Client: A phenylalanine stands out on one strand of my target, a small ubiquitin-related modifier from flowering plants. How does my nanobody meet it?

Target: MSGIPNSEQEETKPSTDQLVHINLKVKDQNQNEVFFRIKRNTQLKKLMTAYCDRQSVDPNTIVFLFDGRRLKETQTPEELDMEDGDEIDAMLHQTGGSTI

Starting nanobody: QVQLQESGGGLVQAGGSLRLSCAASGNIRSNSIMGWYRQAPGKEREFVAGITSGGSTDYADSVKGRFTISRDNAKNTVYLQMNSLKPEDTAVYYCAVDNGRSGWDVVAFVYWGQGTQVTVSS

Modelled complex:
């Protein structure tokens, strides 16, 4: 994202992806899914916080993975090139399954 | 706890219209976000439309200009007016709610109805 509120993306290209929402799924070890819509420039901390709050789980016990790699709170869908419909895995830090 | 009940699905010819309703009951918050997803056979569930309690809306590109989401906050009911229906709109339509304090930057749809079938014949 660059430019003053102008682009949320590349300013000079109206067809360029702006601050568009994408749909993500967060799936736990029991195959429970939570469907998210998130702006591509939003830090994943907000998704992680929302997930833990709605599922009533301790954020310190959950690791979020995308493509098998641990997500960081400061990353955004845009910088990770996430696409609509992508999946994030929510895993207990130790191997046990957790349900809400 | 929030329970959601969809209604208004059915069989309709291409070019026709349907109006879906979803009544929410339980502890629905005044700042909830309500929406619709759909799932066609063999496909993943996809977002259709969403609406805040203040009336701000969001639509999937595939339905813009044809579908209108609206909401009656007094009845905790969300509606989906579907016009100019196409066979590719055939799906089970699910009502969904984020009952948190979310804005549009992150919406977490946790509460779901059981779905209502919409079938569009050519």
């Amino acid at each position: 994202m660059s430019g003053i509120p102008n682009s949320e993306q590349e300013e000079t290209k109206p067809s360029t992806d702006q601050l568009v929402h994408i749909n993500l799924k967060v799936k736990d070890q029991n195959q429970n899914e939570v469907f998210f819509r998130i702006k591509r420039n939003t830090q994943l901390k907000k998704l992680m916080t929302a997930y833990c709050d709605r599922q009533s789980v301790d954020p310190n016990t959950i690791v979020f993975l995308f493509d098998g790699r641990r997500l960081k709170e400061t990353q955004t869908p845009e910088e990770l090139d996430m696409e609509d419909g992508d999946e994030i895995d929510a895993m207990l830090h130790q191997t046990g399954g957790s349900t809400i | 706890q929030v329970q959601l009940q969809e209604s208004g699905g059915g069989l309709v010819q291409a070019g026709g219209s349907l109006r879906l309703s979803c009544a929410a009951s339980g502890n629905i918050r005044s700042n909830s976000i309500m929406g619709w997803y759909r799932q066609a056979p063999g496909k993943e569930r996809e977002f259709v439309a969403g609406i805040t309690s203040g009336g701000s809306t969001d639509y999937a590109d595939s339905v813009k200009g044809r579908f209108t989401i609206s909401r009656d906050n007094a009845k905790n009911t969300v509606y989906l007016q579907m016009n100019s229906l196409k066979p590719e709109d055939t799906a089970v339509y699910y009502c969904a709610v984020d009952n948190g304090r979310s804005g549009w930057d992150v919406v977490a749809f946790v509460y779901w109805g059981q779905g209502t079938q919409v079938t569009v014949s050519s």

Consultant: Numbering sequentially along each chain, that is target F35, covered by binder framework residues Y37, R45 and W112. The binder's CDR3 pairs backbone to backbone with target F35, R37 and K39, and reaches K46 and R54 on the neighbouring helix. Every structure and outcome here is computed rather than measured.

Client: Does D98G+A108G give the target a stronger partner than the starting design, our first parent?

Consultant: No, a much weaker one is predicted. In the parent's CDR3, D98 forms a salt bridge with target R54 and A108 rests on target F36. Glycines remove both side chains and may loosen the loop, but no reliable pose emerges to show what happens.

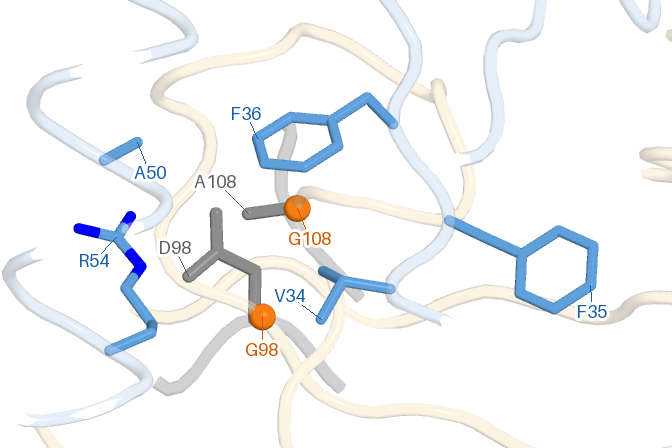
D98G+A108G is laid onto the parent's pose near target F36 and R54, with old side chains gray, new ones orange and target residues blue. Each close-up shows one of several predicted models, with close polar atoms joined by dashes; the text counts only contacts that most of the models share.

Client: True or false: R101T+S102T would outperform the parent.

Consultant: True, it is predicted to, and becomes the parent. Position 101 only grazes target R54 before and after. Position 102 loses its hydrogen bond to that arginine, while the binder's G100 backbone gains one. Removing a positive charge near R54 may help, though the substitutions are not separated.

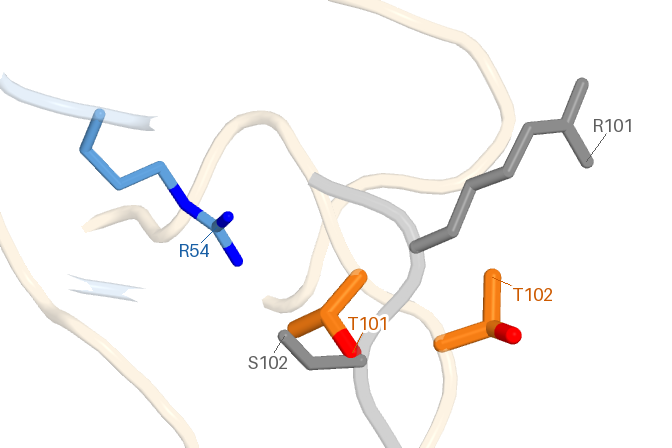
R101T+S102T is shown beside target R54.

Client: Is D58E+A108L predicted to be an improvement?

Consultant: No, a step backward. In CDR2, E58 keeps the salt bridge to target R37 and adds hydrogen bonds to target H21. L108 spreads from target F36 onto V34 and R54, while binder G100 loses its hydrogen bond. More contact need not mean a better fit.

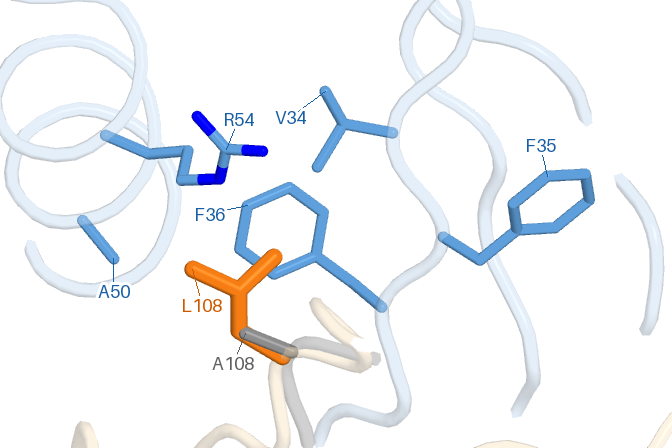
A108L is shown near target V34, F36 and R54, with the old binder laid onto the new pose.

Client: Does V106M+F109Y make a stronger partner?

Consultant: No, a weaker one in the prediction. M106 occupies the same patch as valine, formed by target F36, I38, K46 and L47. Y109 keeps the backbone pairing with target F35 and adds packing on R37. These contacts don't explain the loss.

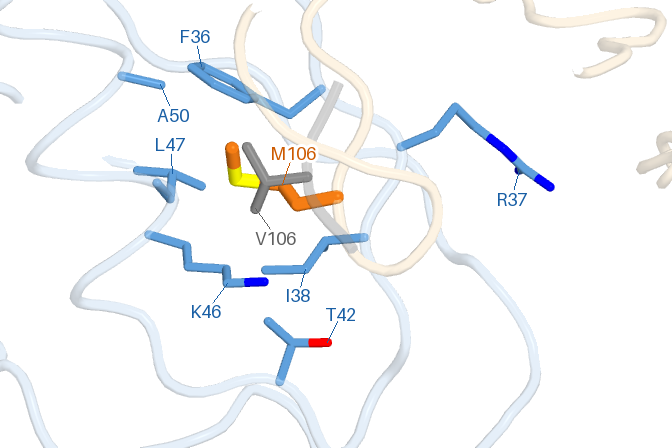
V106M is shown among target F36, I38, K46 and L47.

Client: True or false: A108Y would outperform the parent.

Consultant: False, it is expected to underperform badly. Alanine touches only target F36, whereas tyrosine also reaches V34, A50, Y51 and R54 and hydrogen-bonds to Q55. I infer that the ring is too bulky to sit comfortably between strand and helix.

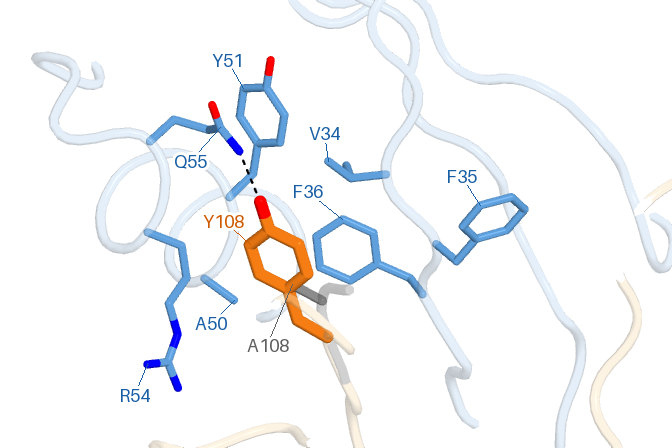
A108Y is shown among target F36, A50, Y51, R54 and Q55.

Client: Is D58S+D98Y an improvement?

Consultant: No, a large predicted step backward. The parent's aspartates pair with target R37 and R54 respectively, and neither replacement carries a charge. Losing those salt bridges is a plausible cause, but the pose is too uncertain to interpret.

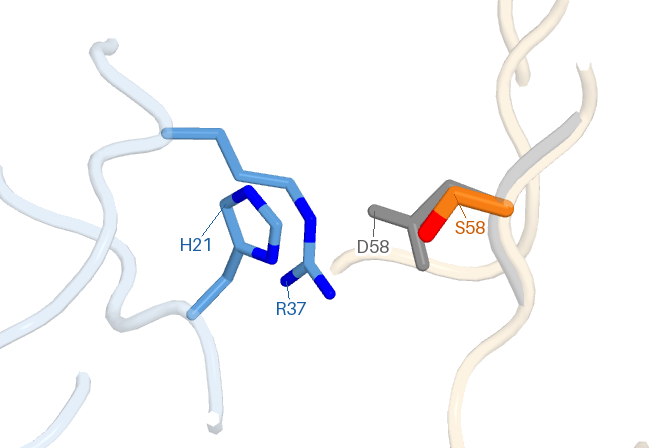
D58S is laid onto the parent's pose near target H21 and R37.

Client: Does T101E+A108Q give the target a stronger partner?

Consultant: No, a far weaker one, as modelled. E101 gains a salt bridge to target R54, but binder D98 and G100 lose their bonds to it. Q108 extends beyond target F36 to V34 and R54. Competition for the arginine or crowding could be responsible.

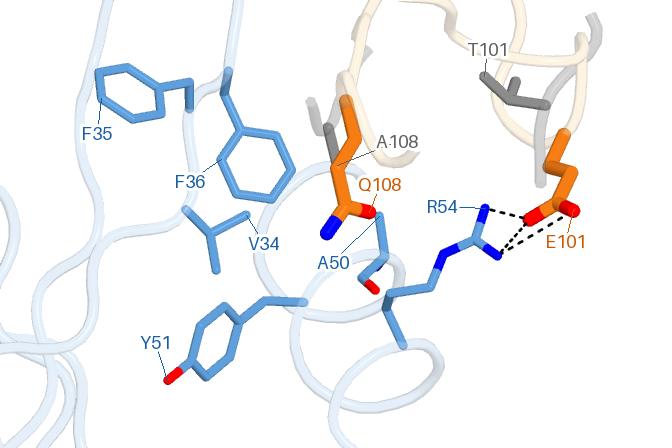
T101E+A108Q is shown near target V34, F36 and R54.

Client: True or false: A108W would outperform the parent.

Consultant: False, it is predicted to fall far short. Tryptophan stretches from target F36 across the helix, while binder W112 leaves target F35 and G100 loses its hydrogen bond. As with tyrosine, bulk here seems to unseat the binder.

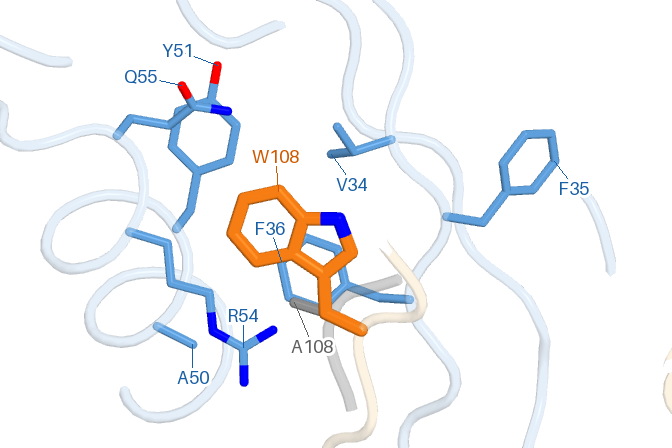
A108W is shown among target F36, A50, Y51, R54 and Q55.

Client: Is V107Y+F109E predicted to improve on the parent?

Consultant: No, it is a major step backward. These CDR3 positions pair with the backbone of target R37 and F35. Side chains can disturb such pairing, and glutamate is less suited to a strand, but without a trustworthy pose that remains conjecture.

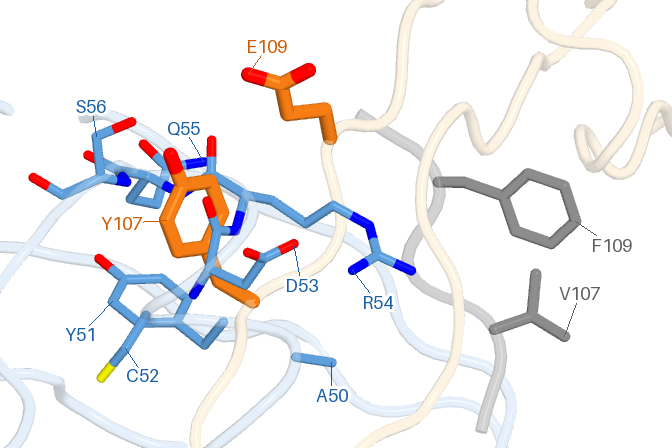
V107Y+F109E is laid onto the parent's pose, with target A50 through S56 drawn.

Client: Does D105N make a stronger partner?

Consultant: No, a weaker one is expected. The parent's D105, in CDR3, forms salt bridges with target K39 and K46. Asparagine keeps the backbone pairing and hydrogen-bonds to K39, but loses both bridges, and binder G100's hydrogen bond goes too. With shape nearly unchanged, the charge probably matters.

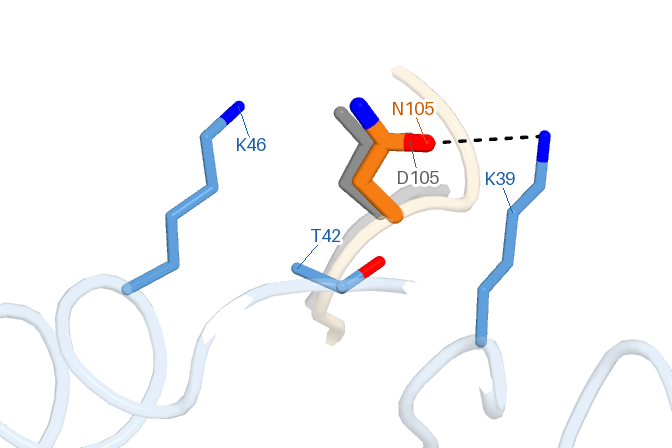
D105N is shown beside target K39, T42 and K46.

Client: True or false: F109Y alone would outperform the parent.

Consultant: True, the prediction favors it, so it becomes the parent. Both residues make the same backbone pairing with target F35, so the contacts leave the gain unexplained. It does suggest that methionine was the liability in V106M+F109Y.

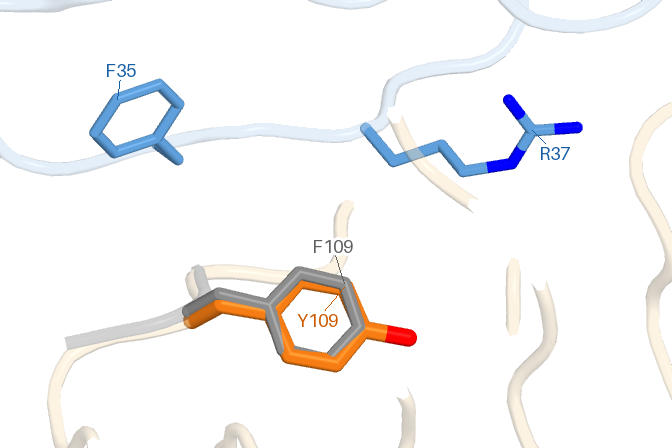
F109Y is shown near target F35 and R37.

Client: Is V110T an improvement?

Consultant: No, it is predicted to be roughly equal, and valine stays. Threonine keeps this CDR3 position against target R54 and also touches V34. The similar branched shape apparently serves, even with a hydroxyl.

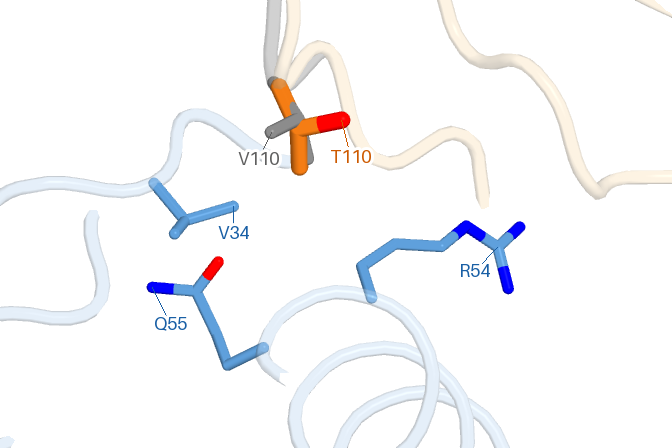
V110T is shown near target V34, R54 and Q55.

Client: Does T101R+Y109V give the target a stronger partner?

Consultant: No, a much weaker one is predicted. Where threonine skims target R54, R101 forms a salt bridge with D53. V109 keeps the pairing with target F35 and adds a backbone hydrogen bond to R54. Those gains don't explain the drop, though restoring positive charge near R54 might contribute.

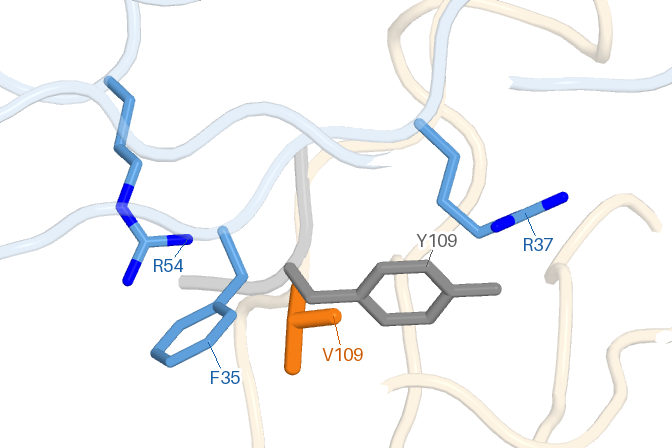
Y109V is shown near target F35, R37 and R54.

Client: True or false: Y59P would outperform the parent.

Consultant: False, the two are expected to tie, and the parent stays. Y59 in CDR2 only brushes target R37, and proline makes no lasting contact, so there seems little to lose.

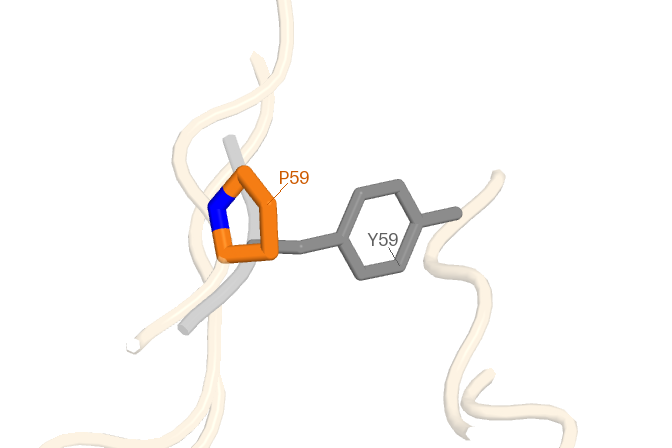
Y59P is shown with no target residue close enough to draw.

Client: Is D58N+Y109V an improvement?

Consultant: Yes, a predicted improvement, and the new parent. N58 trades the salt bridge to target R37 for a hydrogen bond, and V109 packs against target F35 while keeping the backbone pairing. Binder R29 in CDR1 gains a salt bridge to target D53, though it also nears the like-charged R54. Binder R45 leaves target F35, and V106 leaves target L47. Neither substitution earns sole credit, but valine at 109 is evidently acceptable in this setting.

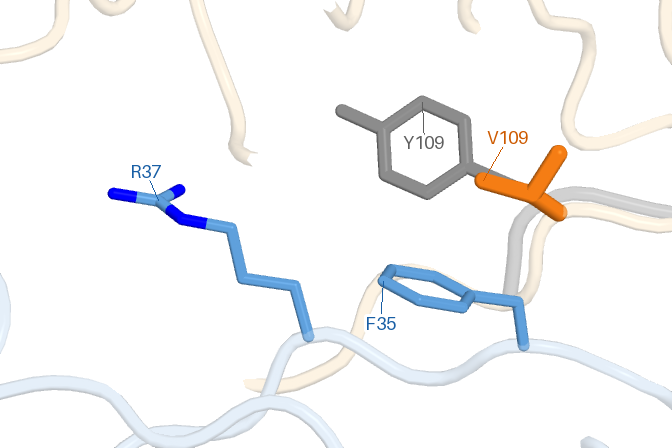
Y109V is shown beside target F35 and R37.

Client: Does N58E+G100D make a stronger partner?

Consultant: No, a weaker one, as computed. E58 restores a salt bridge to target R37. D100, replacing a glycine with little contact, hydrogen-bonds to target R54 through backbone but sits near the negative D53, which loses its bridge to binder R29. Repulsion there may outweigh the gains.

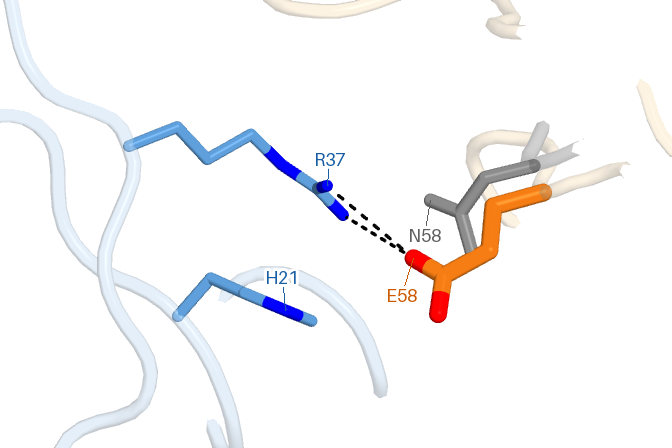
N58E is shown near target H21 and R37.

Client: True or false: G100L+D105N would outperform the parent.

Consultant: False, it is predicted to do far worse. L100 presses on target R54, and the salt bridges from binder D98 and R29 disappear. N105 again gives up the bridges to target K39 and K46. Leucine may compound the cost seen with D105N alone.

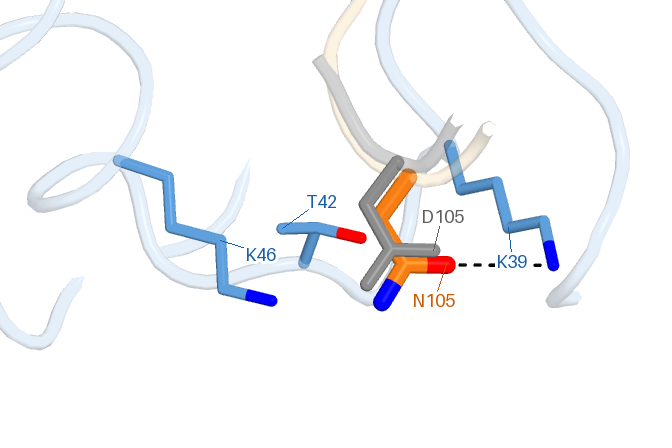
D105N is shown near target K39, T42 and K46.

Client: Which design comes out best overall?

Consultant: The one carrying D58N+R101T+S102T+F109V relative to the start. It is predicted to bind far better than the starting nanobody, with a confidently modelled interface.

Final nanobody: QVQLQESGGGLVQAGGSLRLSCAASGNIRSNSIMGWYRQAPGKEREFVAGITSGGSTNYADSVKGRFTISRDNAKNTVYLQMNSLKPEDTAVYYCAVDNGTTGWDVVAVVYWGQGTQVTVSS

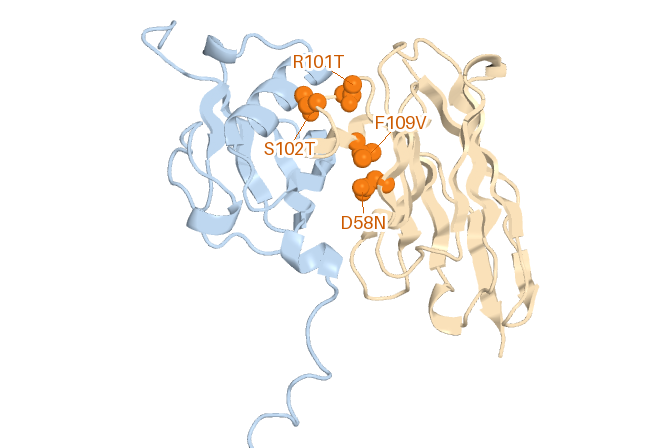
The whole final complex shows the target in pale blue and the binder in pale orange, with side chains that differ from the start as orange spheres.

Client: So what does this target want from a binder?

Consultant: The predictions favor a CDR3 whose positions 105, 107 and 109 pair with the backbone of target K39, R37 and F35, with binder Y37 and W112 covering F35. They favor compact hydrophobic side chains against target F36: valine at 106 and alanine at 108. Binder 109 can be tyrosine, or valine alongside N58, and 110 accepts valine or threonine.

They also favor aspartate at binder 105 for target K39 and K46. Aspartate at 98, facing target R54, looks worth keeping, though it is never changed alone. The best design has a neutral hydrogen-bonding partner for target R37 at 58 and threonines at 101 and 102. Avoid bulk at 108 and loss of charge at 105, and be wary of enlarging G100 or charging 101. Extra contacts alone often bring no predicted gain.